Mutating a minibinder against a DUF4404 family protein

The target is a DUF4404 family protein from Porticoccaceae, possibly a single domain of it: MTSEDLKTQIQELRQQLEYASKTDSHVKDMFGSLMEDIVVLATQGPEEVDAEGVKDQLEQRATDFENRHPRIASLMRQLMDLLAKMGI

The starting binder is: SSEKERAVALLRRAVAAARRLIRRARELKRNPGPGSGEKMKWLIILVIILIILIEFFIEQLKEDPEFEEAAEEIEEENEEVEEELEELLN

Predicted starting complex, target first:
């Protein structure tokens, strides 16, 4: 169940990102900034991934999307909630 | 143009980053410790977001014939990353 729910959430996020890019010229800069932030997080040293820091950064990005792209912000939060409920 | 060259460089770094995050998640799965489940979930979230963003930017690079070959190479690597993630989640 959760695997199919995850695939559905991913597909919906893909569609909303594509739609947002066609309707808002600033959203590509937001996507690029998000990607670069994650790359920086992933390249840090042996004390690399701090779960609380990752959570805070992703919540900030969801908030950045909220006013102009509330569906994207909602999907990001739903993805975070779904993964929090998984027994992985 | 130099903007698209920078985009290709960032995308290659993003693929490498996704692979690194998956490798770390596998290590946590093999050698669990305090808080490893929470860390693994956030690593998985970061990989998922990277895969989606890489895919988005690749499609735009493919529109430019100068960058089509690089975009296709990165796309193949991104598909390999997605398969690696699916194996981790299984």
């Amino acid at each position: 169940m959760t695997s199919e729910d995850l695939k559905t959430q991913i597909q919906e996020l893909r569609q909303q990102l594509e739609y947002a890019s066609k309707t808002d010229s600033h959203v590509k800069d937001m996507f690029g900034s998000l990607m670069e932030d994650i790359v920086v997080l992933a390249t840090q040293g042996p004390e690399e991934v701090d779960a609380e820091g990752v959570k805070d950064q992703l919540e900030q990005r969801a908030t950045d999307f909220e006013n102009r792209h509330p569906r994207i912000a909602s999907l990001m939060r739903q993805l975070m909630d779904l993964l929090a409920k998984m027994g992985i | 143009s130099s903007e698209k060259e920078r985009a290709v460089a960032l995308l290659r770094r993003a693929v490498a980053a996704a692979r690194r995050l998956i490798r770390r998640a596998r290590e946590l799965k093999r050698n669990p410790g305090p808080g490893s489940g929470e860390k693994m979930k956030w690593l998985i979230i970061l990989v998922i977001i990277l895969i989606i963003l890489i895919e988005f930017f690749i499609e735009q690079l493919k529109e430019d014939p100068e960058f089509e070959e690089a975009a296709e190479e990165i796309e193949e690597e991104n598909e390999e990353v997605e398969e690696e993630l699916e194996e981790l989640l299984n």

All structures and outcomes here come from computer prediction, with no laboratory measurement behind them.

What does Phe56Tyr + Phe57Tyr do in the binder's second helix?

Prediction: The calculation disfavors it. Tyr56 keeps the target's Ser21, Lys28 and Phe31, while Tyr57 stays against Phe31 and Met35 and hydrogen-bonds to the Gly32 backbone. Binder Gln60 loses its hydrogen bond to target Lys28. The added hydroxyls may suit this partly greasy patch poorly, and the starting design stays.

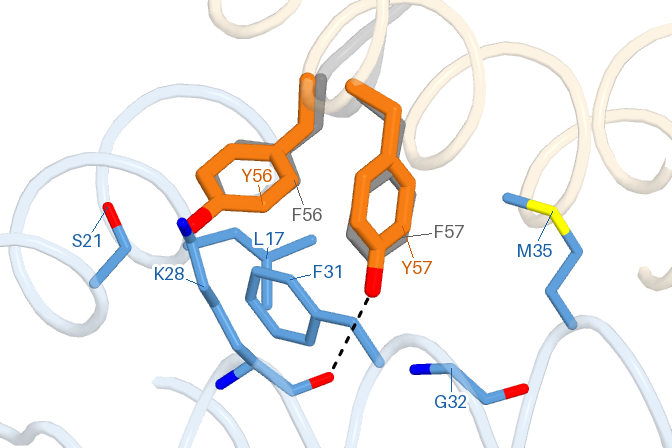
Phe56Tyr + Phe57Tyr near target Lys28, Phe31 and Met35, with old side chains gray, new ones orange and target residues blue. In every panel, a dashed line is a polar contact in that particular model; the text goes by what most predictions agree on, which may be fewer bonds.

How does Leu46Ile + Glu82Leu, in the second and third helices, fare?

Prediction: It is expected to diminish binding and is dropped. Leu46 reaches the target's Ile38, Val54 and Leu58, but isoleucine, branching closer to the backbone, keeps only Val54. Leu82 gives up a salt bridge with target Arg14 and rests against Lys7. Either loss could be responsible.

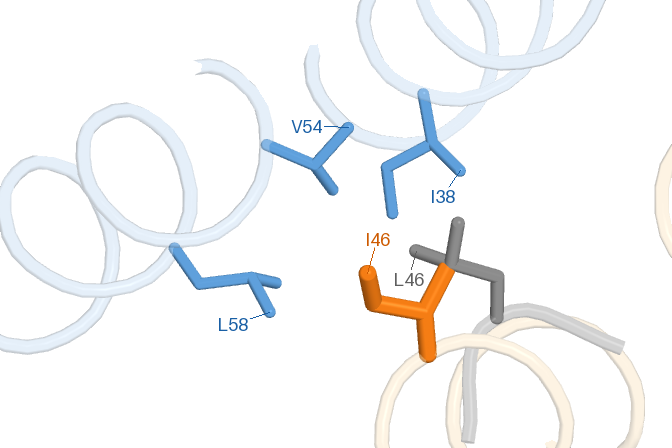
Leu46Ile beside target Ile38, Val54 and Leu58.

What about Ile45Leu + Val47Ala in the second helix?

Prediction: This step is favored and becomes the best design so far. Leu45 retains the target's Met80 and Leu83 and adds Leu58 and Leu79, while neither residue at 47 makes steady contact. Binder Leu50 also gains target Met35, and Phe56 gains Leu17. Leucine plausibly fills its hydrophobic pocket better, though alanine may contribute indirectly.

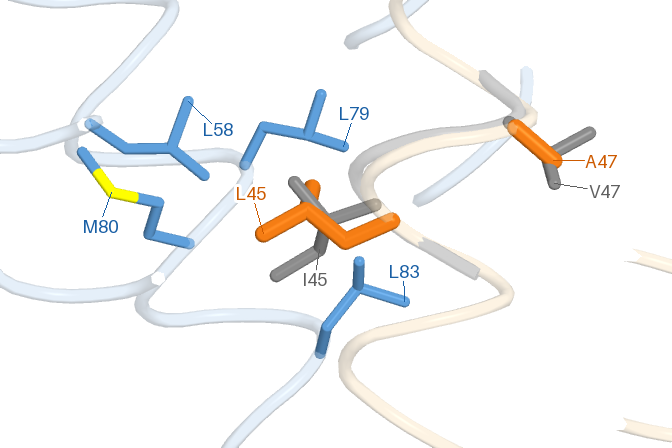
Ile45Leu + Val47Ala with target Leu58, Leu79, Met80 and Leu83.

What follows from Lys41Val + Ile54Phe in the same helix?

Prediction: The pair is disfavored against the best design so far and set aside. Val41 meets the target's Leu83 and Ala84 as lysine does, and position 54 only grazes Met35 either way. The losses lie elsewhere: binder Phe56 leaves target Leu17, and Glu82 loses its salt bridge to Arg14. The mutated residues' own contacts do not explain the result.

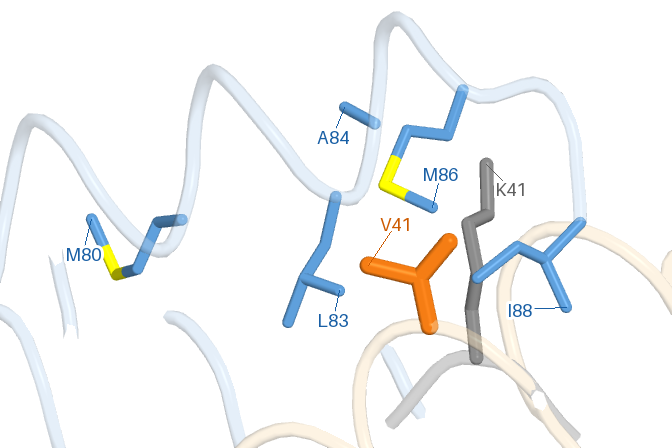
Lys41Val near target Leu83 and Ala84.

And Lys41Arg alone?

Prediction: The calculation is essentially indifferent, so lysine stays. Arginine preserves the charge and the contacts with target Leu83 and Ala84, and also touches Ile88 and hydrogen-bonds to its backbone. Binder Phe56 again leaves target Leu17. The extra reach brings no net advantage.

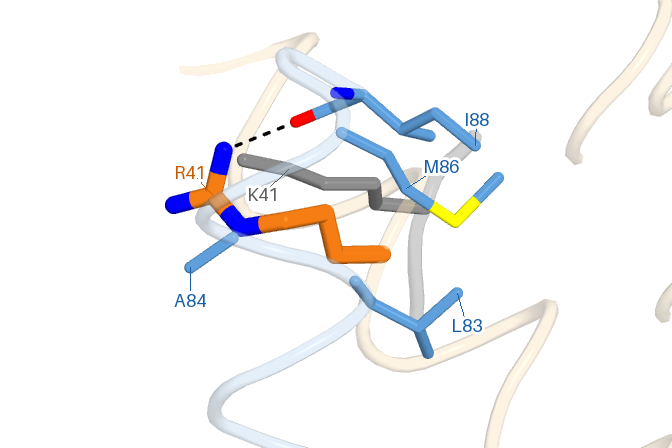
Lys41Arg with target Leu83, Ala84 and Ile88.

What happens with Leu46Lys + Ile48Lys, midway along the second helix?

Prediction: It is predicted to diminish binding sharply and is discarded. Leu46 lies against the target's Ile38 and Val54, and Ile48 against Leu6 and Ile10. With the lysines, the binder cannot be placed reliably, so their contacts are unknown. The cost of burying charges among hydrocarbon side chains is a likely cause.

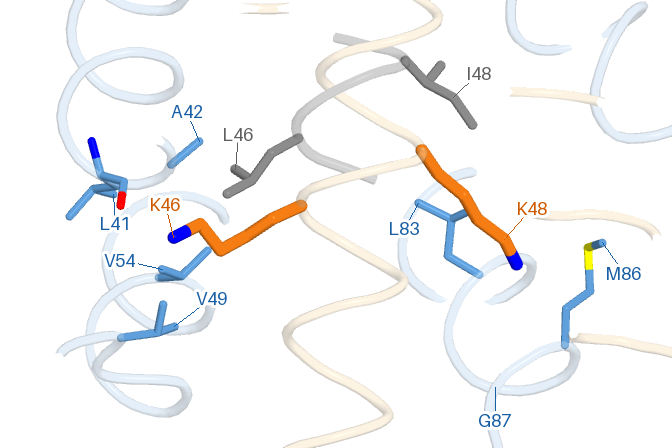
Leu46Lys + Ile48Lys, with target Leu41, Val54 and Leu83 among the residues drawn.

How does Phe57Arg + Gln60Ser, late in that helix, compare?

Prediction: It is disfavored and not kept. Phenylalanine covers the target's Phe31, Gly32 and Met35, whereas arginine merely brushes Met35. Gln60 has only a faint contact with target Lys28, and serine has no steady partner. Losing the ring's packing seems the larger change.

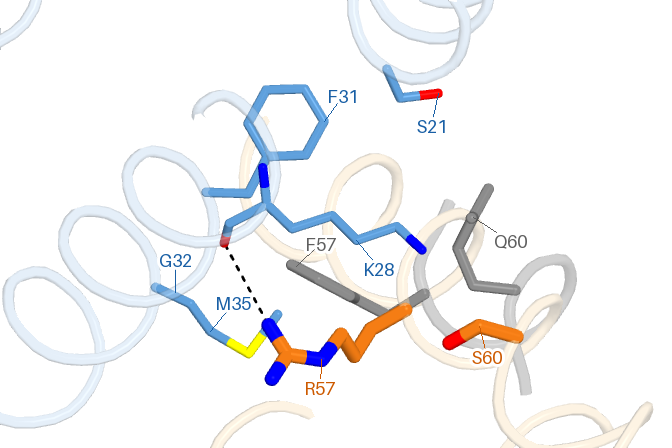
Phe57Arg + Gln60Ser near target Lys28, Phe31, Gly32 and Met35.

What does Leu43Phe + Gln60Met do in the second helix?

Prediction: Computed binding is about unchanged, and the best design so far stands. Phe43 rests on target Val49 just as leucine does. Met60 settles against target Lys28, and binder Lys39 gains a hydrogen bond to the Pro46 backbone. These sites appear to tolerate the new side chains without rewarding them.

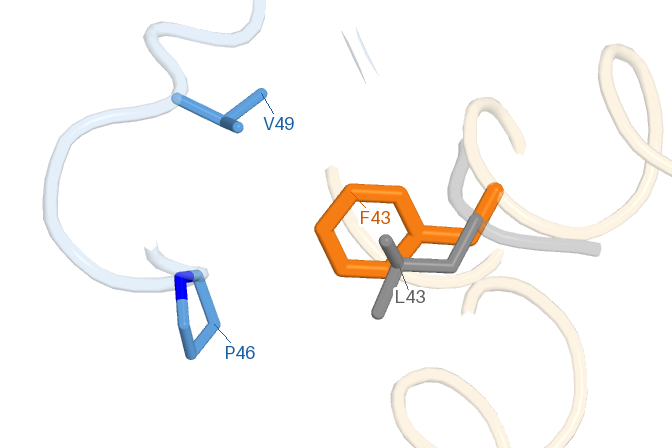
Leu43Phe beside target Pro46 and Val49.

What is the effect of Ile52Val, in the middle of that helix?

Prediction: This mutation is predicted to boost binding and is carried forward. Valine, shorter by a carbon, keeps the target's Leu13 and Arg14 and trades Ile10 for Leu17. As the only change, it earns the credit, perhaps because a compact hydrophobic group sits more comfortably against this target helix.

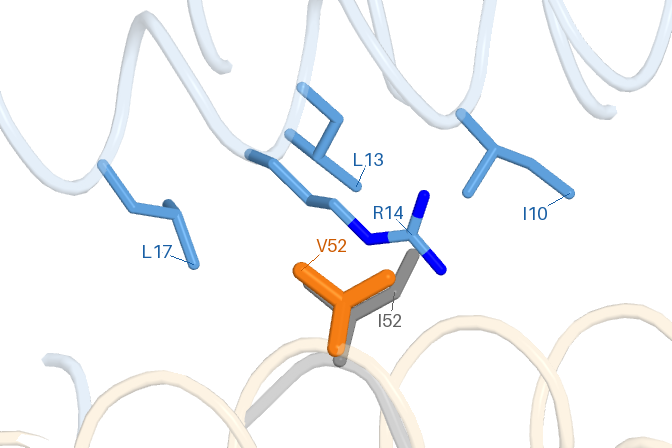
Ile52Val with target Ile10, Leu13, Arg14 and Leu17.

How does the second helix take Trp42Arg + Ile54Val?

Prediction: The calculation disfavors the step, and it is dropped. The broad tryptophan ring spans the target's Ala51, Val54, Lys55, Leu58 and Met80, of which arginine keeps only Ala51. Binder position 54 still just skims Met35. Emptying the tryptophan's largely nonpolar pocket is the probable cost.

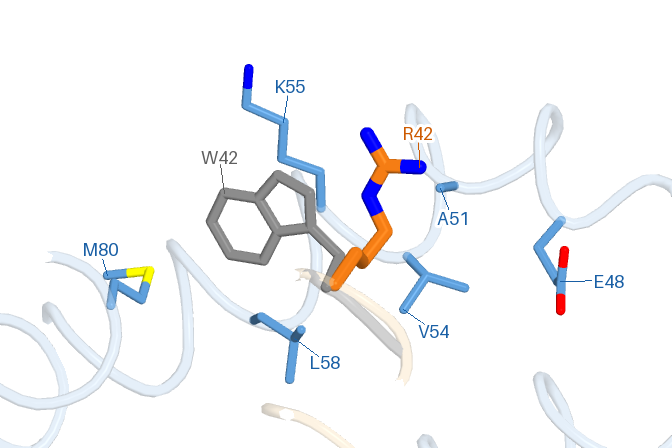
Trp42Arg near target Ala51, Val54, Lys55, Leu58 and Met80.

What comes of Arg24Leu + Ile49Asp, in the first and second helices?

Prediction: Binding is expected to diminish, so neither is kept. Arg24 hydrogen-bonds to the backbone of target Ala42 and Gln44 and forms a salt bridge with Glu48; leucine only leans on Pro46. Asp49 loses target Leu34 and puts a charge beside nonpolar Ile38. That mismatch is a plausible culprit, but the effects cannot be separated.

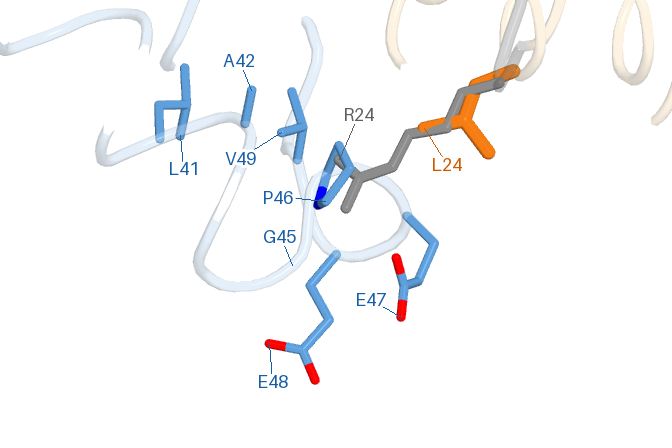
Arg24Leu near target Ala42, Pro46 and Glu48.

What about Leu45Arg + Phe56Leu in the second helix?

Prediction: The pair is strongly disfavored and discarded. Arg45 abandons the target's Leu58, Leu79 and Met80, keeping Leu83 and reaching Ile88, whose backbone it hydrogen-bonds. Leu56 loses target Ser21 and Lys28. Binder Met40 and Lys41 also lose their packing near the target's C-terminus. A charge that avoids the hydrophobic pocket and a missing ring may both contribute.

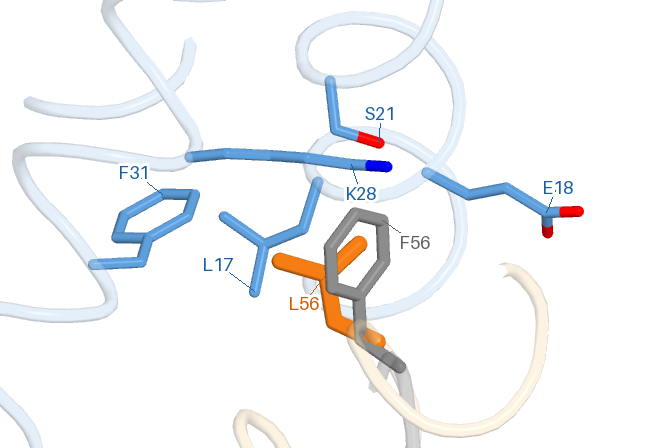
Phe56Leu with target Leu17, Ser21, Lys28 and Phe31.

What does Phe57Val do by itself?

Prediction: It diminishes predicted binding, so phenylalanine stays. Valine loses the target's Phe31 and Gly32 and scarcely reaches Met35, despite a new salt bridge between binder Arg13 and target Glu36. Being hydrophobic is apparently not enough here; the site seems to need the ring's size and shape.

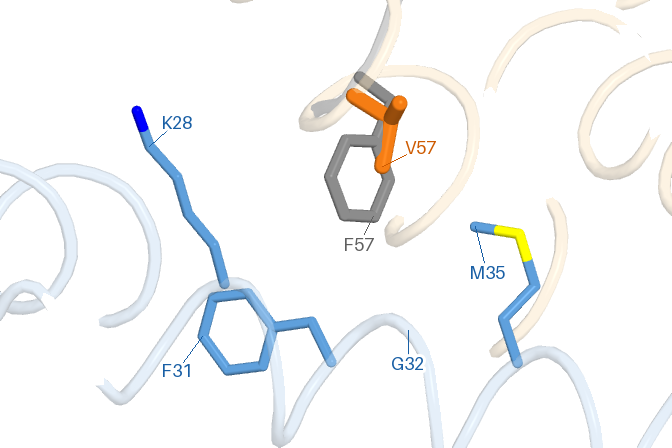
Phe57Val near target Phe31, Gly32 and Met35.

How does Leu11Asn fare in the first helix?

Prediction: It is roughly neutral in the calculation and is not adopted. Asparagine touches target Met35 as leucine does, and binder Arg24 picks up Pro46. Tolerance of a polar residue suggests that this contact is peripheral.

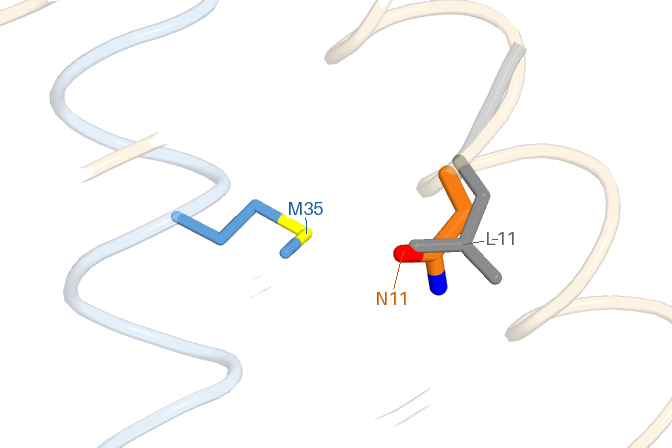
Leu11Asn beside target Met35.

What follows from Arg24Asn + Lys41Ala, in the first and second helices?

Prediction: The calculation favors the pair, making it the best design so far. Asn24 gives up the target's Glu48 and Ala42, keeps the Gln44 backbone hydrogen bond and nestles against Pro46. Ala41 retains target Leu83 but loses Ala84. Binder Arg20 gains a hydrogen bond to the target's Thr43 backbone and Leu28 meets Pro46, while Arg13 leaves Val39. Shorter side chains may let the helices settle better, though neither mutation is tested alone.

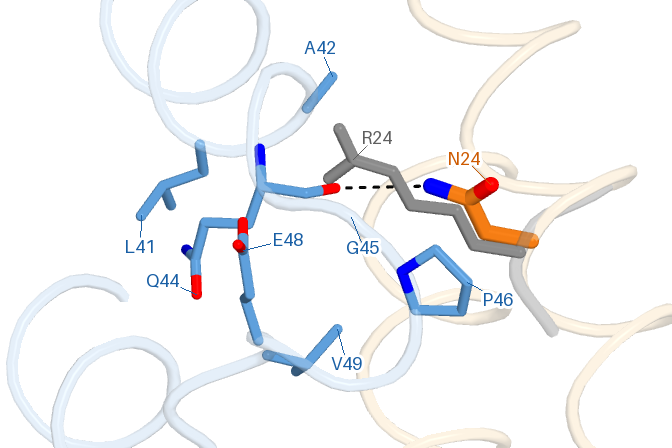
Arg24Asn near target Gln44, Pro46 and Glu48.

And Gly37Pro, near the start of the second helix?

Prediction: It is neither favored nor disfavored, and glycine stays. Glycine lightly brushes target Ile88, and proline has no steady contact. Proline is often tolerated in a helix's first turn, which may explain the indifference.

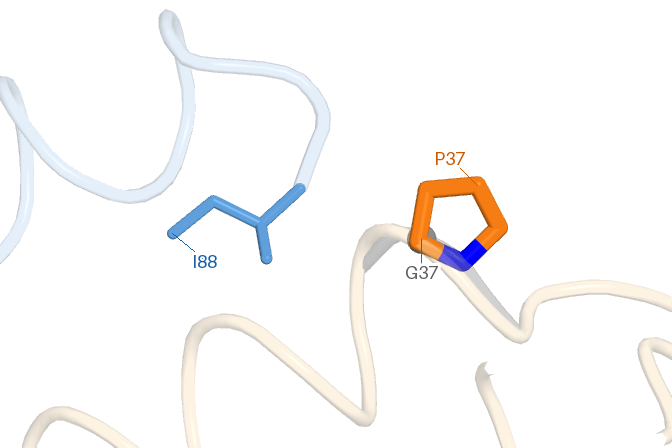
Gly37Pro near target Ile88.

Which design comes out on top?

It carries Arg24Asn + Lys41Ala + Ile45Leu + Val47Ala + Ile52Val and is predicted to bind far better than the start, with a confidently modelled interface.

Its sequence is: SSEKERAVALLRRAVAAARRLIRNARELKRNPGPGSGEKMAWLILLAIILIVLIEFFIEQLKEDPEFEEAAEEIEEENEEVEEELEELLN

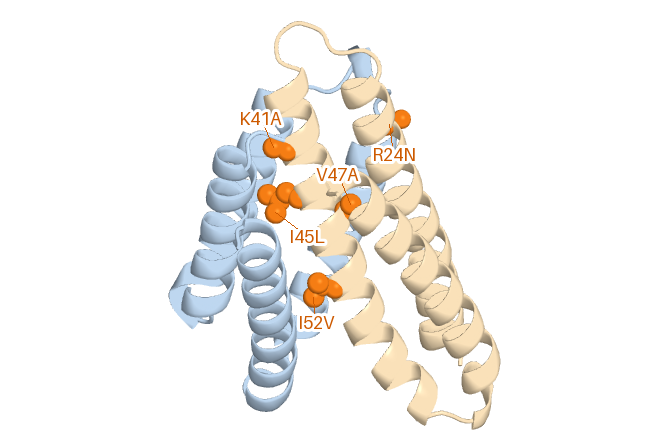
The final complex, with the target pale blue, the binder pale orange and side chains that differ from the start as orange spheres.

What does this target want from a binder?

The predictions favor a hydrophobic second helix with well-fitted side chains. Binder Trp42 supplies a broad ring near target Val54, Leu58 and Met80, and Leu45 and Leu46 fill adjoining pockets. Ile48 and Ile49 cover target Leu6, Ile10, Leu34 and Ile38, while compact Val52 suits Leu13 and Leu17. Phe56 and Phe57 place rings against target Phe31, with the clearest evidence at 57.

At the margins, the favored design pairs a short polar Asn24 with a small Ala41 and keeps Glu82's salt bridge to target Arg14. Binder positions 11, 37, 43 and 60 tolerate some change. The calculations argue against charges at 42, 45, 46, 48, 49 or 57, although each was tried alongside another mutation, and against shrinking Phe57 or turning both 56 and 57 into tyrosine.